# Fitting a nanobody to a DUF4325 protein

A tryptophan, with its broad, flat indole ring, is the landmark of the site we are studying. It shares a loop with a tyrosine, near strands that carry both acidic and nonpolar side chains. The target is a DUF4325 domain-containing protein from Butyrivibrio, and the binder is a 120-residue nanobody.

Target sequence: MSTIDIDGIFAPGEVVYNNFHISSTKTMEEQWDNLHEDLIQVEYEGGLILDIGWYPECDPTGRFIINLIKDYNWENPLKRIEAKNIGEMYRAINAIIVEFIQKKNY

Starting nanobody: QVQLVESGGGLVQPGGSLRLSCAASGFTLSKYIMSWVRQAPGEGFEWVSSILPSGRTYDGDSAKGRFTTSRDDAKNTLYLQMSNLQPEDTGVYYCATTKVAKGPFDFDSWGQGTQVTVSS

All structures and effects described here come from computation, not from experiment. Numbering runs sequentially along each chain and follows no antibody scheme.

At the start, the binder's CDR3 lies against target Y17, D38, Q41 and the tryptophan, W74. Its CDR2 covers target E43, G47, I49, D71 and Y72, and its framework residue W47 also rests on that last tyrosine. Each variant is made from, and compared with, the best design so far, which we call the working design. Mutations always belong to the binder.

## 1. Y58F and A101M

Should Y58F and A101M be made here, predicted recognition of the target deteriorates sharply. In CDR2, Y58 lies against target G47, I49, D71 and Y72, while in CDR3 the backbone of A101 hydrogen-bonds to target Q41. The mutations remove a hydroxyl and lengthen a nonpolar side chain. The variant has no reliable modelled pose, so contacts cannot explain the loss.

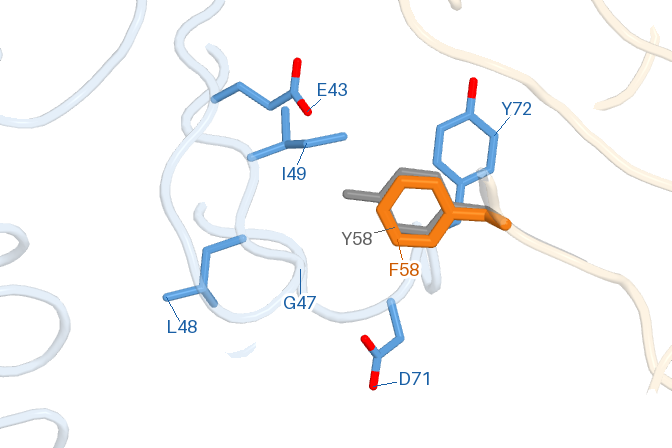
Y58F laid onto the earlier pose near target G47, I49, D71 and Y72, with the old side chain gray, the new one orange and target residues blue. Only one of the repeated predictions is pictured each time, with dashes for its possible hydrogen bonds; the text follows the consensus of the predictions, so the two can differ.

## 2. V100I and G103N

The prediction for V100I with G103N is strongly unfavorable. In CDR3, V100 sits against target Y17, D38 and Q41, and G103 just grazes target Y72 and W74. Both mutations add bulk, and no convincing complex emerges. Crowding or the loss of glycine's backbone freedom could be responsible.

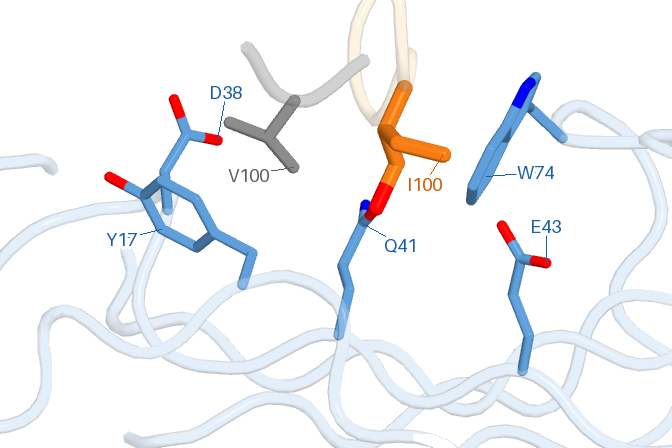
V100I beside target Y17, D38 and Q41.

## 3. S50L and K102H

For S50L with K102H, the predicted outcome is a large loss of affinity. S50 in CDR2 touches target Y72. K102 in CDR3 forms salt bridges with target D38 and D51, hydrogen-bonds to the backbone of target E37, and leans on target Y55 and W74. Histidine is shorter and mostly neutral, so it probably suits this acidic patch poorly, though the leucine may share the blame.

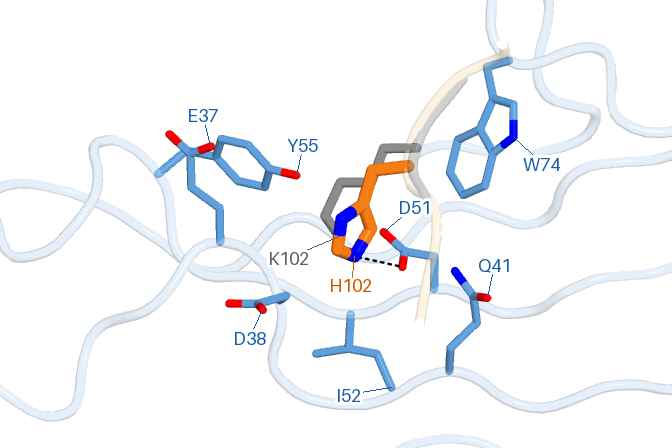
K102H among target E37, D38, D51, Y55 and W74.

## 4. R56N and Y58N

Variant R56N/Y58N is predicted to bind about as well as the working design, which we keep. The pose shifts. In CDR2, position 56 exchanges glancing contact with target E43, G46 and G47 for an equally faint touch on target E14. Binder N58 retains packing only against target G47, but hydrogen-bonds to target E43 and the backbone of target Y44, G46 and G47.

Elsewhere, binder I33 gains target V16 and binder W47 gains target G47 and D71, while binder S50 and S54 lose target Y72 and E43, respectively. Gains and losses appear to cancel.

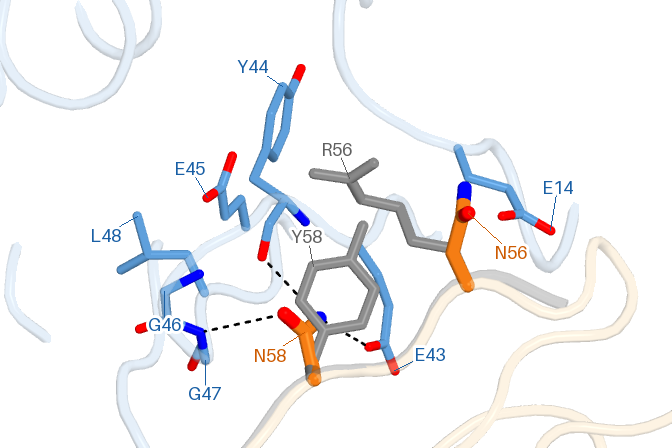
Y58N and R56N near target E14, E43, Y44, G46 and G47, with the old binder laid onto the new pose.

## 5. S54Y and R56K

All told, the S54Y/R56K variant is expected to bind far more weakly. S54 in CDR2 hydrogen-bonds to target E43, and tyrosine would carry its hydroxyl much farther out, perhaps overshooting the carboxylate. Lysine preserves the charge at binder position 56 but offers fewer hydrogen-bond donors. Neither effect can be checked, because the new pose is uncertain.

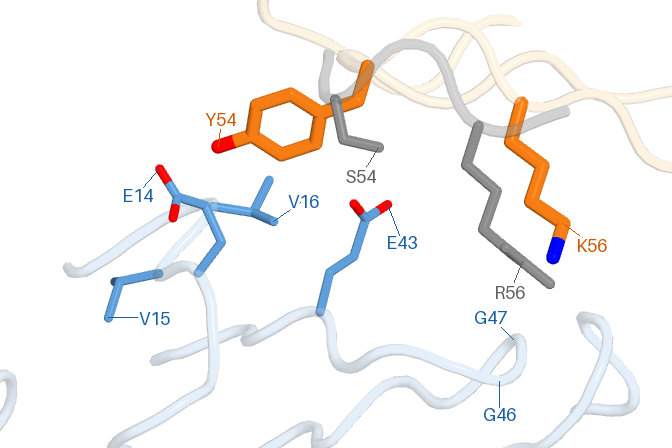
S54Y and R56K near target E14, V16, E43 and G47.

## 6. L52I and A101L

Following L52I and A101L, computed affinity falls far below that of the working design. L52 in CDR2 rests against target E43, and isoleucine moves its branch next to the backbone. Leucine adds a branched group where binder A101 bonds to target Q41. Either shape may fit badly, but there is no dependable pose to inspect.

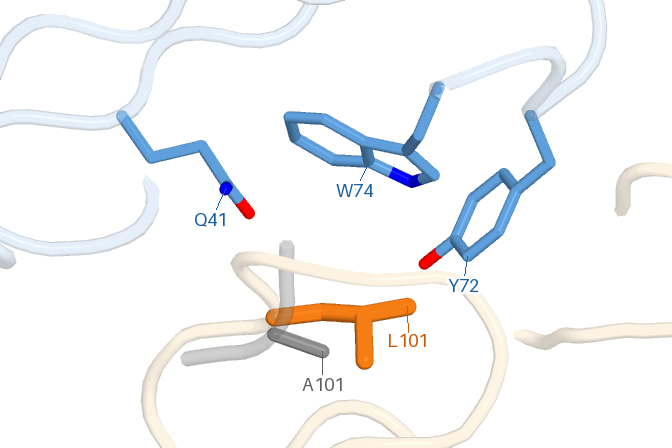
A101L beside target Q41, Y72 and W74.

## 7. A101S and G103H

If we make A101S and G103H, modelled recognition deteriorates greatly. This stretch of CDR3 runs past target Q41, Y72 and W74, and the mutated binder cannot be placed with confidence. A polar serine may be poorly suited to these aromatic neighbours, or histidine may disturb a turn that glycine permits.

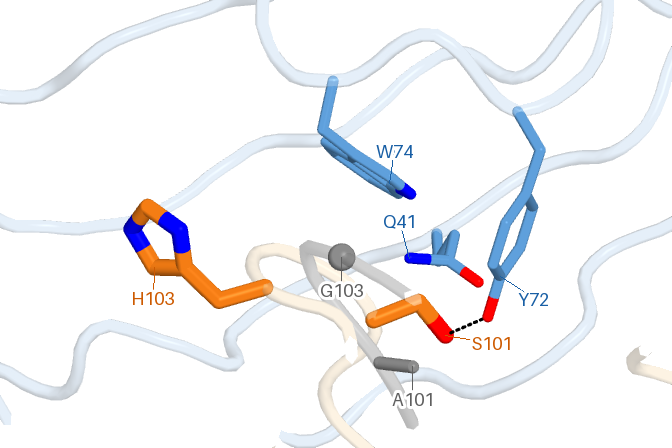
A101S and G103H beside target Q41, Y72 and W74.

## 8. L52G and K102N

L52G with K102N is computed to be highly unfavorable. Glycine removes the side chain that meets target E43. Asparagine, short and uncharged, cannot reproduce lysine's salt bridges to target D38 and D51. Either loss could explain why no credible pose is found.

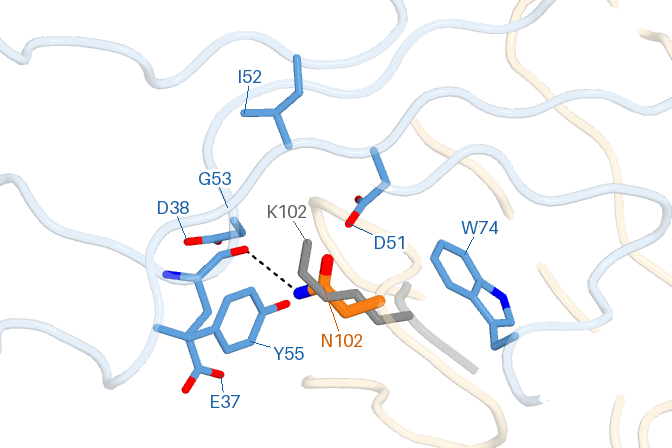
K102N among target E37, D38, D51, Y55 and W74.

## 9. L52T and Y58I

The predicted outcome of L52T with Y58I is a steep loss of affinity. Both put smaller, beta-branched side chains into CDR2, where leucine meets target E43 and the tyrosine ring spans target G47, I49, D71 and Y72. They plausibly cover this surface less well, although their contacts remain unresolved.

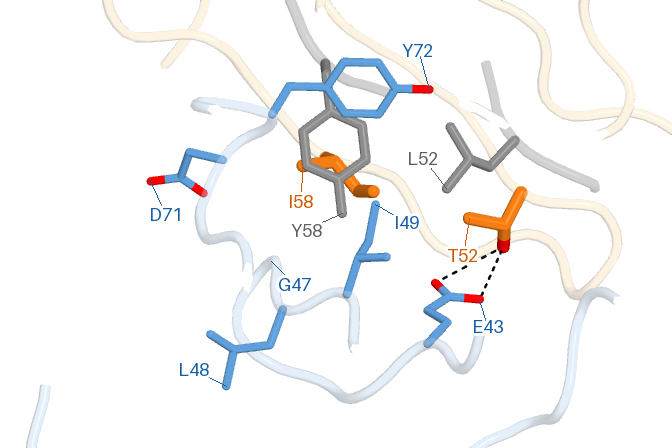
Y58I and L52T near target E43, G47, I49, D71 and Y72.

## 10. K99G and K102W

Variant K99G/K102W behaves, in the model, as a severely compromised binder. CDR3 loses the side chain that lies on target Y17, together with the charge that pairs with target D38 and D51. No trustworthy pose results. Giving up two positive charges against an acidic target is a likely cost, and tryptophan's bulk may add to it.

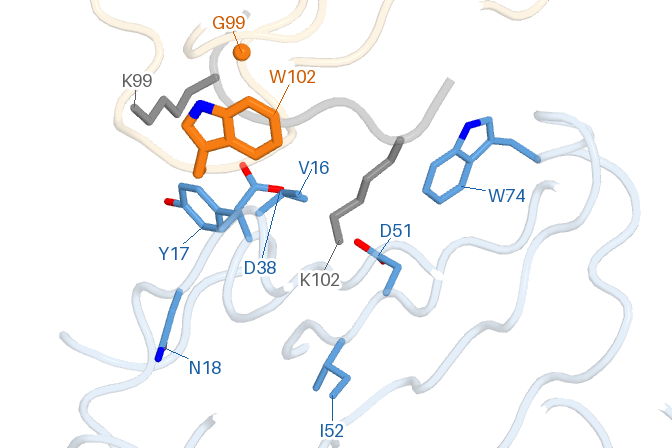
K102W and K99G laid onto the earlier pose near target Y17, D38, D51 and W74.

## 11. S50T and K102R

Taken together, S50T and K102R are predicted to strengthen binding, and this variant becomes the working design. Binder T50 stays against target Y72, now with an extra methyl group. Binder R102 keeps the backbone hydrogen bond to target E37 and the salt bridge to target D38. It gives up target D51, Y55 and W74, but gains packing and a salt bridge with target E37.

Arginine's broad charged group may suit these adjacent carboxylates, although we cannot separate its contribution from threonine's. In this model, binder R56 also pairs with target E43, and binder A101 meets target Y72 and W74.

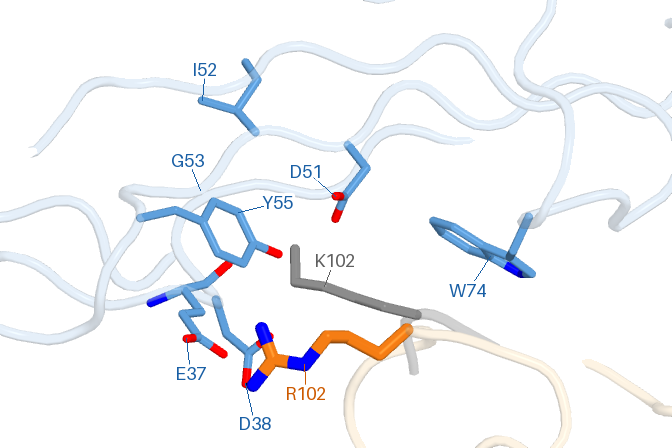
K102R among target E37, D38, D51, Y55 and W74.

## 12. Y58F and G103K

Relative to the new working design, expected affinity drops sharply after Y58F and G103K. Before mutation, binder Y58 contacts target G47, D71 and Y72, and binder G103 only brushes target W74. Phenylalanine keeps the ring, whereas lysine adds a long, charged chain where there was none. That makes G103K the more drastic change, but without a secure pose its role is conjecture.

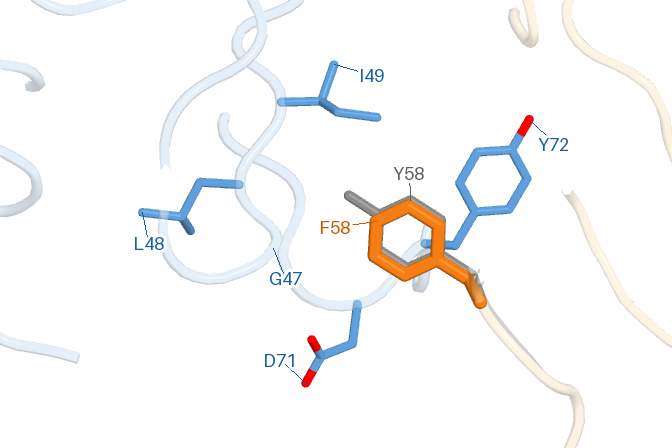
Y58F laid onto the earlier pose near target G47, I49, D71 and Y72.

## 13. Y58L and G103A

Should Y58L and G103A be introduced, recognition is predicted to worsen markedly. Leucine lacks the flat face that binder Y58 presents to target G47, D71 and Y72. Near target W74, even alanine could restrict a CDR3 conformation open to glycine. The calculation settles on no firm arrangement.

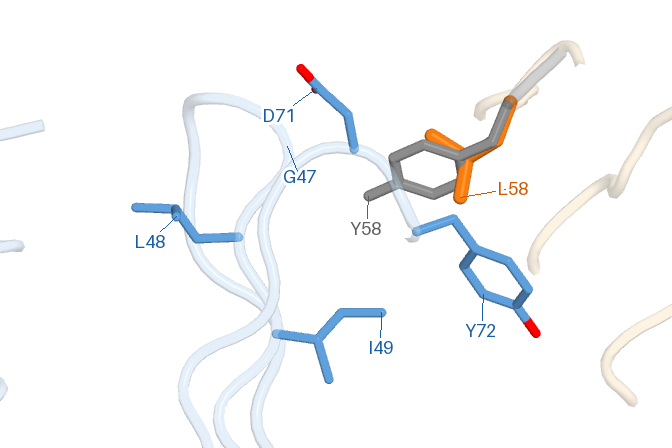
Y58L laid onto the earlier pose near target G47, I49, D71 and Y72.

## 14. R56Q and P104W

For R56Q with P104W, the computed verdict is very unfavorable. Neutral glutamine cannot keep the salt bridge to target E43. In CDR3, P104 lightly touches target W74, and tryptophan both adds bulk and releases proline's constraint on the backbone. Any of these changes might account for the poorly defined pose.

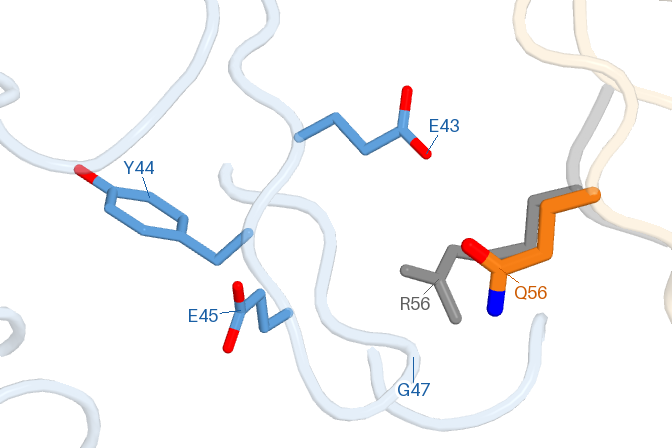
R56Q laid onto the earlier pose near target E43, Y44, E45 and G47.

## 15. Y58F and A101M

For Y58F with A101M, the predicted outcome is now a large gain of affinity, and both mutations join the working design. Binder F58 keeps target G47, D71 and Y72 and regains target I49, a contact present at the start. Binder M101 preserves the backbone hydrogen bond to target Q41 and the packing against target Y72 and W74, and now also presses on target Q41 and I49. Flexible methionine seems to fill out a largely nonpolar patch alongside the phenyl ring.

The same pair fares very badly in variant 1. The only difference is the presence of S50T and K102R, which may seat the loops so that these side chains fit.

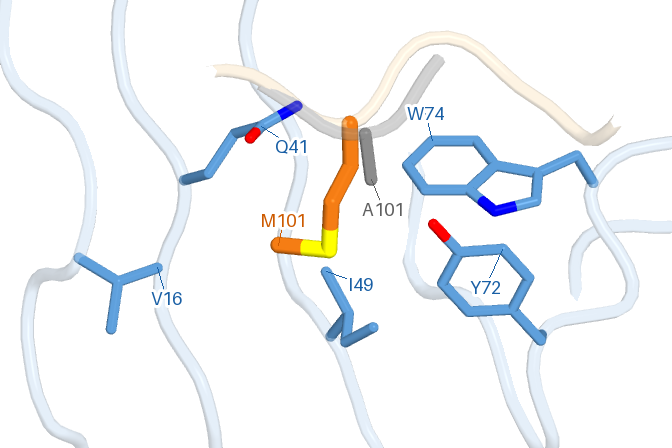
A101M among target Q41, I49, Y72 and W74.

## 16. T50M and P104F

After T50M and P104F, modelled affinity decreases greatly, and the working design stands. In that design, binder T50 and P104 already sit against target Y72 and W74, respectively. Larger side chains may crowd those rings, though the variant yields no reliable pose to confirm it.

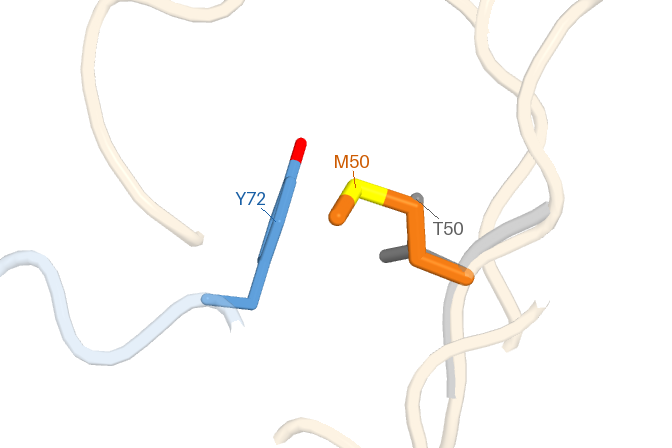
T50M laid onto the earlier pose beside target Y72.

## What this target asks of a binder

The best design is variant 15, carrying S50T, Y58F, A101M and K102R. It is predicted to bind far better than the start, with moderate confidence in the modelled interface.

Final sequence: QVQLVESGGGLVQPGGSLRLSCAASGFTLSKYIMSWVRQAPGEGFEWVSTILPSGRTFDGDSAKGRFTTSRDDAKNTLYLQMSNLQPEDTGVYYCATTKVMRGPFDFDSWGQGTQVTVSS

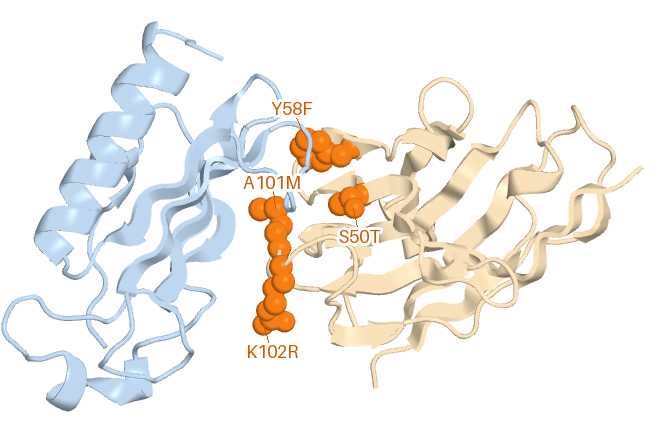
The final complex, with the target pale blue, the binder pale orange and side chains that differ from the start as orange spheres.

The predictions favor nonpolar cover for target I49, Y72 and W74. An aromatic ring at binder position 58 and a flexible methionine at 101 supply it, supported by binder W47, T50 and P104, while binder V100 rests on target Y17 and D38. The ring and methionine help only in the design that also has T50 and R102. A polar alternative, asparagine at both 56 and 58, merely breaks even with the start.

Around this patch, the models favor polar partners: binder R102 for target D38, binder R56 and S54 for target E43, and the backbone of binder M101 for target Q41.

They argue against removing the positive charge at binder position 102, adding much bulk at 50 or 54, and replacing binder L52, G103 or P104. Because every mutation arrives with a partner, these cautions are firm only for the pairs tried, in the designs where they are tried.